Minibinder substitutions against a bacterial nucleotidyl transferase domain protein

A tyrosine at the start of a helix, with its broad ring and polar tip, is the most distinctive residue of this target site. The target is a bacterial polymerase nucleotidyl transferase domain-containing protein, and the binder is a 79-residue minibinder.

Target sequence: MINIEKLKEDIINRLKPLDLEQIILFGSYAYGTPTKDSDIDLYVVTKDDYIPQSYRENIDIKLKVSRAIKDLQKIIPIDTITHTKAMNKKFIQMGSMFSKEILNKGIQIYG

Starting binder sequence: QLVEVNRINIYLDSGRIYLVDVEGELTEEDMEKVWKAMQANLDSIPVSGDRLRLVLVGGDRVLIKDSDDRVVLTVDLNQ

Structure prediction before any mutation:
Amino acid sequence: MINIEKLKEDIINRLKPLDLEQIILFGSYAYGTPTKDSDIDLYVVTKDDYIPQSYRENIDIKLKVSRAIKDLQKIIPIDTITHTKAMNKKFIQMGSMFSKEILNKGIQIYG
Amino acid sequence: QLVEVNRINIYLDSGRIYLVDVEGELTEEDMEKVWKAMQANLDSIPVSGDRLRLVLVGGDRVLIKDSDDRVVLTVDLNQ
């Protein structure tokens, strides 16, 4: 069984240098229902205040976060959703079931 | 260049996020065309799911399918 508190600390230490707005843990590890096959699910908000205008801009936001934690991927699968601050504002306004799952049921671990 | 990952999160101006699986050998240029087509056709993309699948057909078209395997948008890469 993964020591989730140590893993949270390791994630935060690797992502801190990116100067992020917030990190939210969601999914089964946040809800207390993980299985051995469960991923760690992270919602990450950067302090950037733009909406991506191309595929490359969109993937670059994701890659800077995923690269920072790639060594932890060797221990457990970590799935990230990465938004700029501007994207996050629209995500909150959307109010979908997906956004509510992350924002209402997730656990903020940084920010 | 071929895309680096086969699964990405795509944010649209509507504020919707889709987890997108990519099938086939799509380049970054191809994905840029797909991104622009999705942005131009927001009303065609369902709000009731969070997963899409992109399937390259014949080397020149991308089918965008929902979780029920229905084609919701077709993108012509030769445009």

All structures and outcomes here are predictions from a model, with no experiment behind them. Substitutions are always in the binder, and each design is made from and compared with the incumbent, the best design so far.

1. What does I8F+Y11M, in the first strand, do to the starting design? Prediction: Computed binding goes up sharply. The start has no reliable placement on the target, whereas Phe8 now rests against target Tyr55, Ile59 and Lys62, and Met11 against target Ile51, Met87 and Lys90. An aromatic ring and a flexible nonpolar chain plausibly suit these largely hydrophobic patches. Both are carried forward in the new incumbent.

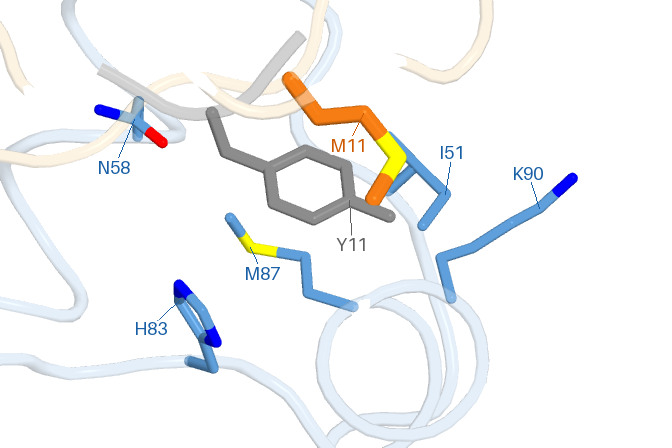
Y11M near target Ile51, Met87 and Lys90, with the old side chain gray, the new one orange and target residues blue. Here and below, any dashes link polar atoms that lie close in one sampled model; the description keeps to bonds found in a majority of the models.

2. How does D50N+I64V, in a loop and the fourth strand, compare? Prediction: The pair is tolerated, ranking about level with the incumbent, which stays. Binder residue 50 only grazes target Phe98 as either Asp or Asn, and residue 64 makes no lasting target contact as Ile or Val.

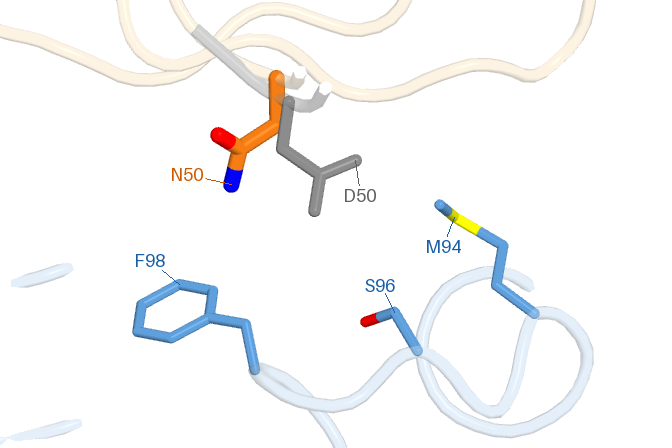
D50N beside target Met94, Ser96 and Phe98.

3. What follows from M31I+E32Y in the first helix? Prediction: The pair is severely damaging. In the incumbent, Met31 and Glu32 lie against target Tyr55, and Glu32 hydrogen-bonds to the backbone of target Tyr55 and Arg56. The variant cannot be placed reliably. A carboxylate suits the exposed backbone amides at the start of a helix, a role tyrosine probably cannot fill, though Ile31 may share the blame.

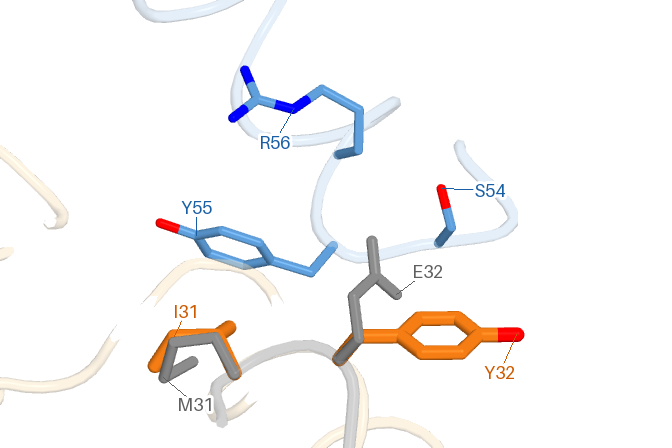
M31I+E32Y laid onto the incumbent's pose, by target Ser54, Tyr55 and Arg56.

4. Where does E4I+E32I, in the opening loop and first helix, rank? Prediction: It ranks lower. Binder Glu4 touches target Leu63 and forms a salt bridge with Arg67, while Ile4 has no stable partner. Binder Ile32 still meets target Tyr55 but cannot make the glutamate's hydrogen bonds. New packing elsewhere, including binder Leu19 against target Ile81 and Phe98, apparently fails to repay these polar losses.

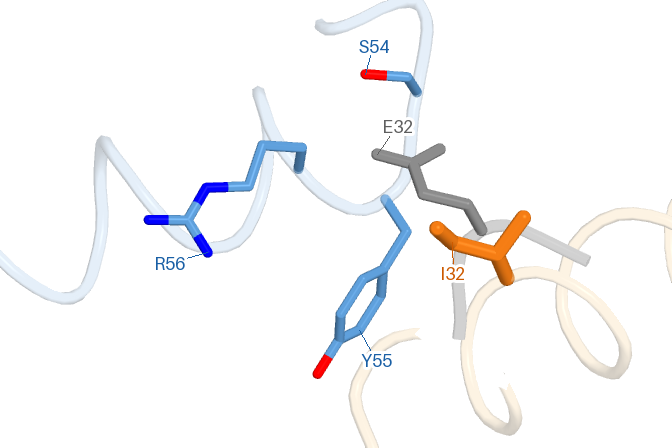
E32I next to target Ser54, Tyr55 and Arg56.

5. What is the effect of E28L+E32K, a turn apart in the first helix? Prediction: Computed binding goes down steeply. In the incumbent both glutamates touch target Tyr55, with binder Glu28 pairing with target Arg56 and binder Glu32 bonding to the nearby target backbone. The variant has no dependable pose. Removing two negative charges and adding a positive one near an arginine is a likely cause.

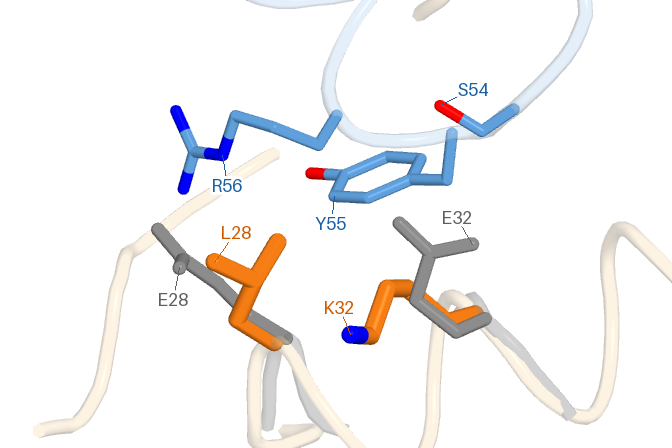
E28L+E32K laid onto the incumbent's pose, by target Ser54, Tyr55 and Arg56.

6. How does N9H+I17Y, in the first and second strands, fare? Prediction: Computed binding is essentially unchanged, and the incumbent stays. Binder His9 keeps the backbone hydrogen bond to target Asn58 and trades a hydrogen bond to His83 for packing against Ile81. Binder Tyr17 retains target Phe91 and exchanges His83 and Met94 for Phe98. The gains and losses seem to cancel.

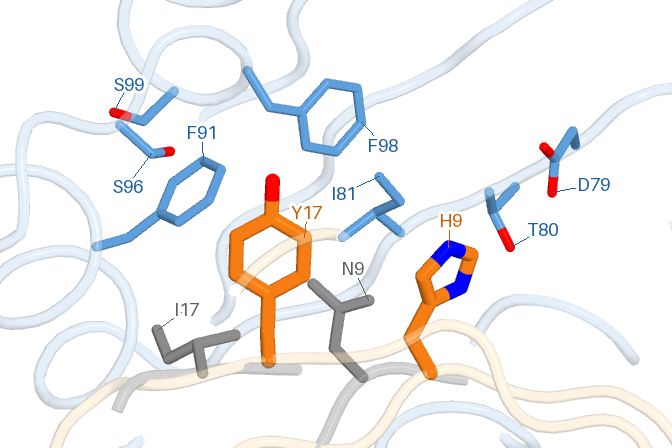
N9H+I17Y among target Asp79, Ile81, Phe91 and Phe98.

7. What happens with V5I+F8E, in the opening loop and first strand? Prediction: The pair is expected to reduce affinity. Binder Ile5 touches target Ile59 and Leu63, as valine does. Binder Glu8 still reaches target Tyr55 and Lys62, even hydrogen-bonding to the tyrosine, but loses Ile59. A charged group is probably a poor substitute for a ring on this nonpolar surface.

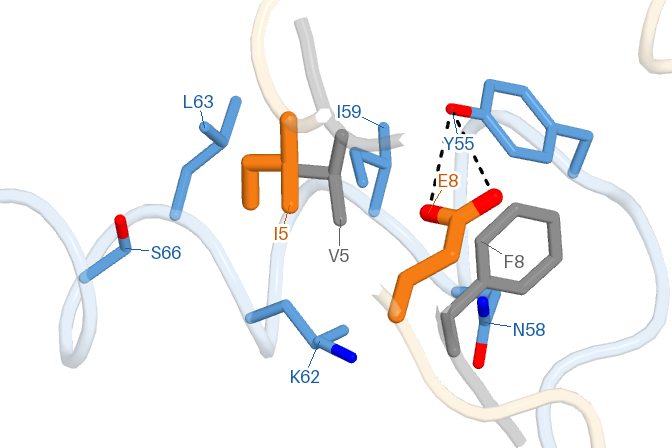
V5I+F8E with target Tyr55, Ile59, Lys62 and Leu63.

8. What comes of D13P+D50N, which replaces two loop aspartates? Prediction: The pair is strongly advantageous and gives the new incumbent. Binder Asp13 merely brushes target Gln53, whereas Pro13 makes a backbone hydrogen bond to target Lys90, perhaps because proline stiffens the loop in a suitable shape. Binder residue 50 still only skims target Phe98. D50N also appears in the neutral design 2, but D13P is never tried alone, so its share remains uncertain.

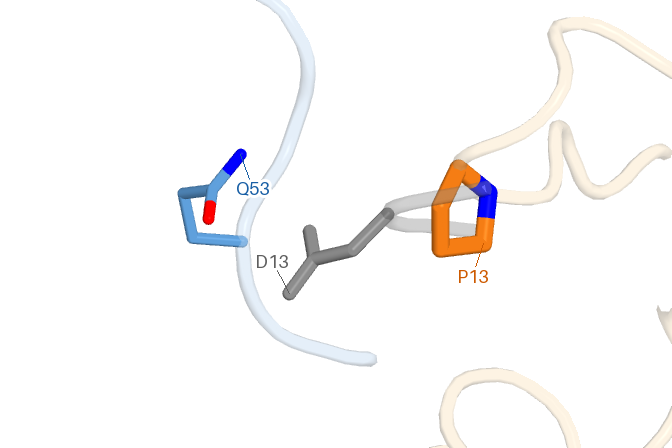
D13P near target Gln53.

9. How does the first helix respond to E28R+E32D? Prediction: The design ranks lower. Binder Arg28 loses the glutamate's salt bridge to target Arg56. Binder Asp32 keeps the negative charge but loses the hydrogen bonds to the target backbone, and both new residues scarcely reach target Tyr55. Aspartate is one carbon shorter than glutamate, suggesting that reach matters as well as charge.

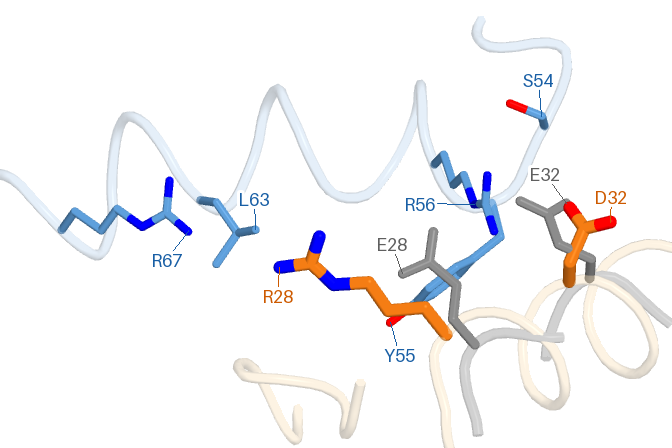
E28R+E32D with target Ser54, Tyr55 and Arg56.

10. What does F8V+M31P, in the first strand and first helix, do? Prediction: It is expected to reduce affinity greatly. Binder Val8 keeps target Ile59 and Lys62 but no longer reaches Tyr55. Binder Pro31 touches that tyrosine, as methionine does, yet the salt bridge from binder Glu28 to target Arg56 disappears. The missing ring and proline's tendency to distort helices may both contribute.

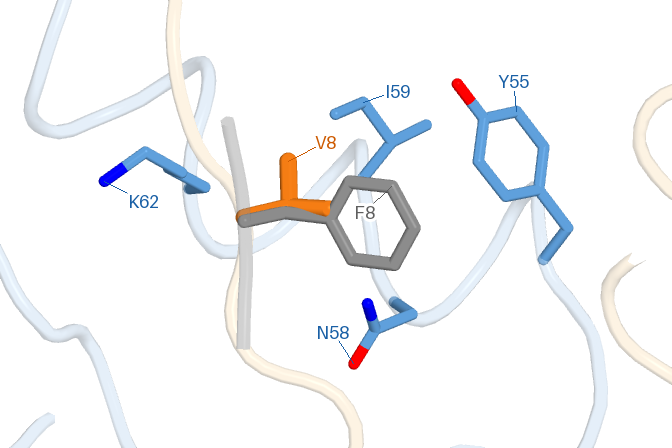
F8V beside target Tyr55, Asn58, Ile59 and Lys62.

11. Where does I17R+E28K, in the second strand and first helix, stand? Prediction: Computed binding goes down. Binder Ile17 contacts target His83 and Phe91, while its replacement keeps only Phe91. Binder Lys28 puts a positive charge beside target Arg56, where glutamate makes a salt bridge, so attraction presumably turns into repulsion.

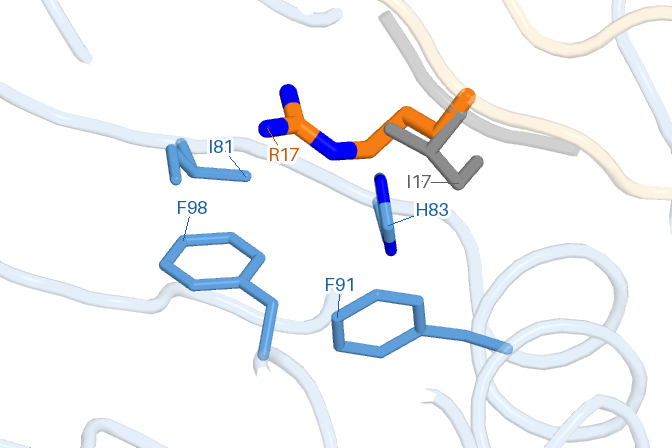
I17R among target Ile81, His83, Phe91 and Phe98.

12. What results from E32Q+W35Y in the first helix? Prediction: The pair is damaging. Binder Gln32 stays against target Tyr55 but loses the hydrogen bonds to the target backbone, suggesting that glutamate's length is not enough without its charge. Binder Trp35 spans target Pro52, Gln53, Ser54 and Tyr55; the smaller tyrosine gives up the first two and picks up Asn58.

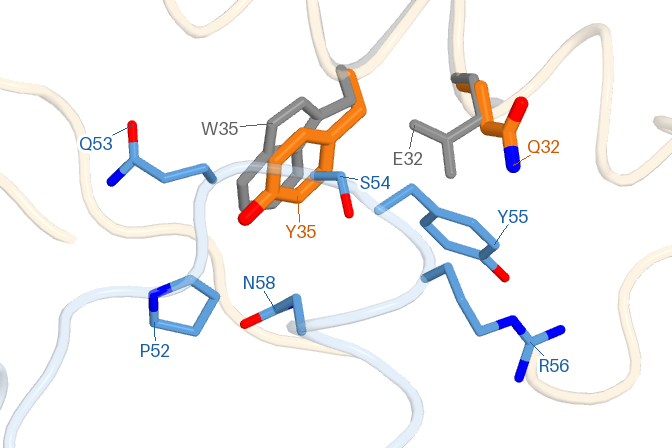
E32Q+W35Y along target Pro52 to Arg56 and Asn58.

13. How does E4L+G15M, in the opening loop and second strand, compare? Prediction: It ranks far lower. Binder Leu4 keeps target Leu63 but forfeits the salt bridge to Arg67. Binder Gly15 hardly touches target Lys90 and Met94, whereas methionine presses against Ile51 and Lys90. The backbone hydrogen bond from binder Pro13 to target Lys90 is lost, possibly because the added bulk disturbs the adjoining loop.

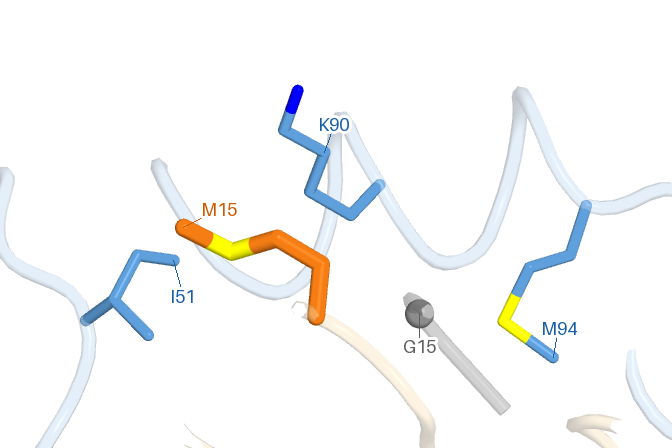
G15M near target Ile51, Lys90 and Met94.

14. What is the effect of V3I+I17T, also in the opening loop and second strand? Prediction: The pair is expected to enhance affinity and is carried forward in the new incumbent. Binder Ile3 lies against target Tyr55, as valine does. Binder Thr17 preserves isoleucine's contacts with target His83 and Phe91 and adds a hydrogen bond to His83. A branched side chain with a hydroxyl may suit this partly polar patch, although neither substitution is tried alone.

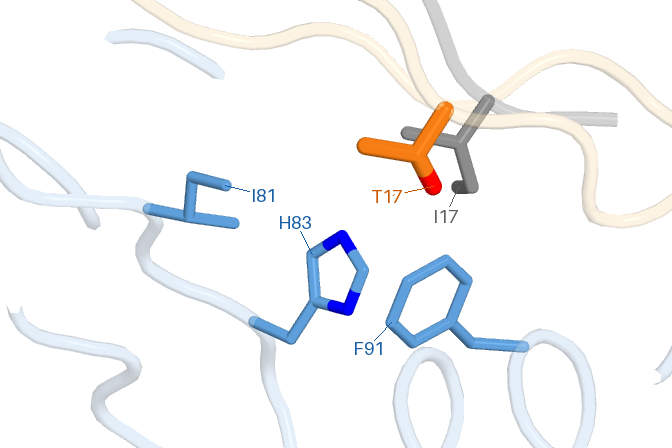
I17T beside target Ile81, His83 and Phe91.

15. How does V5L+N9Y, in the opening loop and first strand, fare? Prediction: Computed binding falls a long way. Binder residue 5 keeps target Ile59 and adds Leu63. Binder Tyr9 retains target Asn58 and Ile81 but swaps a hydrogen bond to the Thr82 backbone for one to Asp79. Binder Arg7 loses its salt bridge with that aspartate, so the large ring may be displacing a more useful interaction.

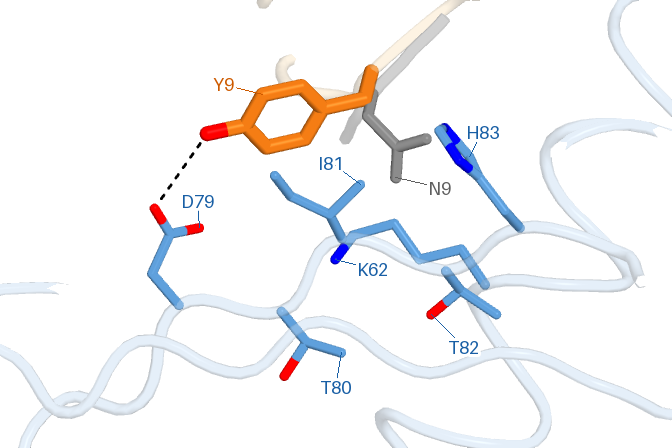
N9Y with target Lys62 and Asp79 to His83.

16. What follows from I10S+W35Y, in the first strand and first helix? Prediction: The design ranks lower. Binder residue 10 only grazes target Asn58 in either form. Binder Tyr35 again gains target Asn58 while losing Pro52 and Gln53. The echo of design 12 suggests that tryptophan covers this target loop better, though serine could also weaken the binder's own strand.

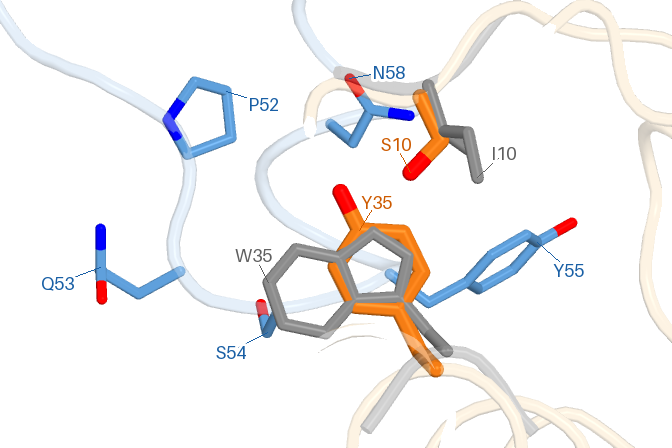
I10S+W35Y by target Pro52 to Tyr55 and Asn58.

The best design overall is design 14, which carries V3I+I8F+Y11M+D13P+I17T+D50N. It ranks far above the start and has a confidently predicted interface.

Final binder sequence: QLIEVNRFNIMLPSGRTYLVDVEGELTEEDMEKVWKAMQANLDSIPVSGNRLRLVLVGGDRVLIKDSDDRVVLTVDLNQ

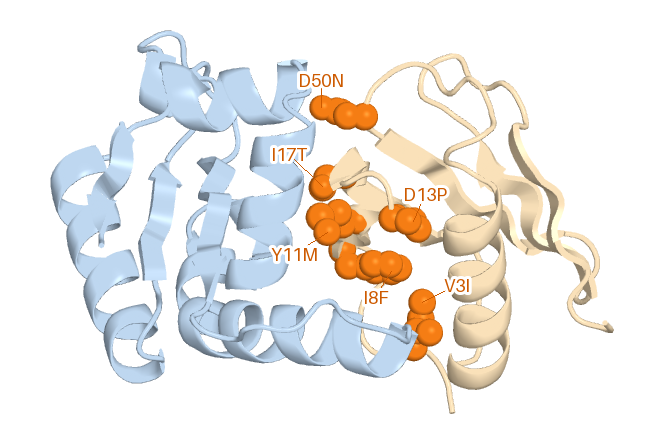
The final complex, with the target pale blue, the binder pale orange and side chains that differ from the start as orange spheres.

Because substitutions come in pairs, the preferences of single positions are inferences. The predictions favor surrounding target Tyr55 with nonpolar and aromatic side chains, here binder Ile3, Phe8, Met31 and Trp35. They also favor three binder glutamates: Glu32 for the backbone of target Tyr55 and Arg56, Glu28 for target Arg56, and Glu4 for target Arg67.

Across the rest of the site, they favor a flexible nonpolar residue at binder position 11, against target Ile51, Met87 and Lys90, with proline at 13 and glycine at 15. A modest polar side chain suits binder position 9, beside the target strand, and an uncharged one, preferably threonine, suits position 17, against target His83 and Phe91.

The predictions weigh against replacing binder Glu32, even with Asp or Gln, and against removing the negative charge at 4 or 28. Other binder changes to avoid are losing the ring at 8, shrinking Trp35, putting Pro or Ile at 31, and introducing Tyr at 9, Met at 15 or Arg at 17.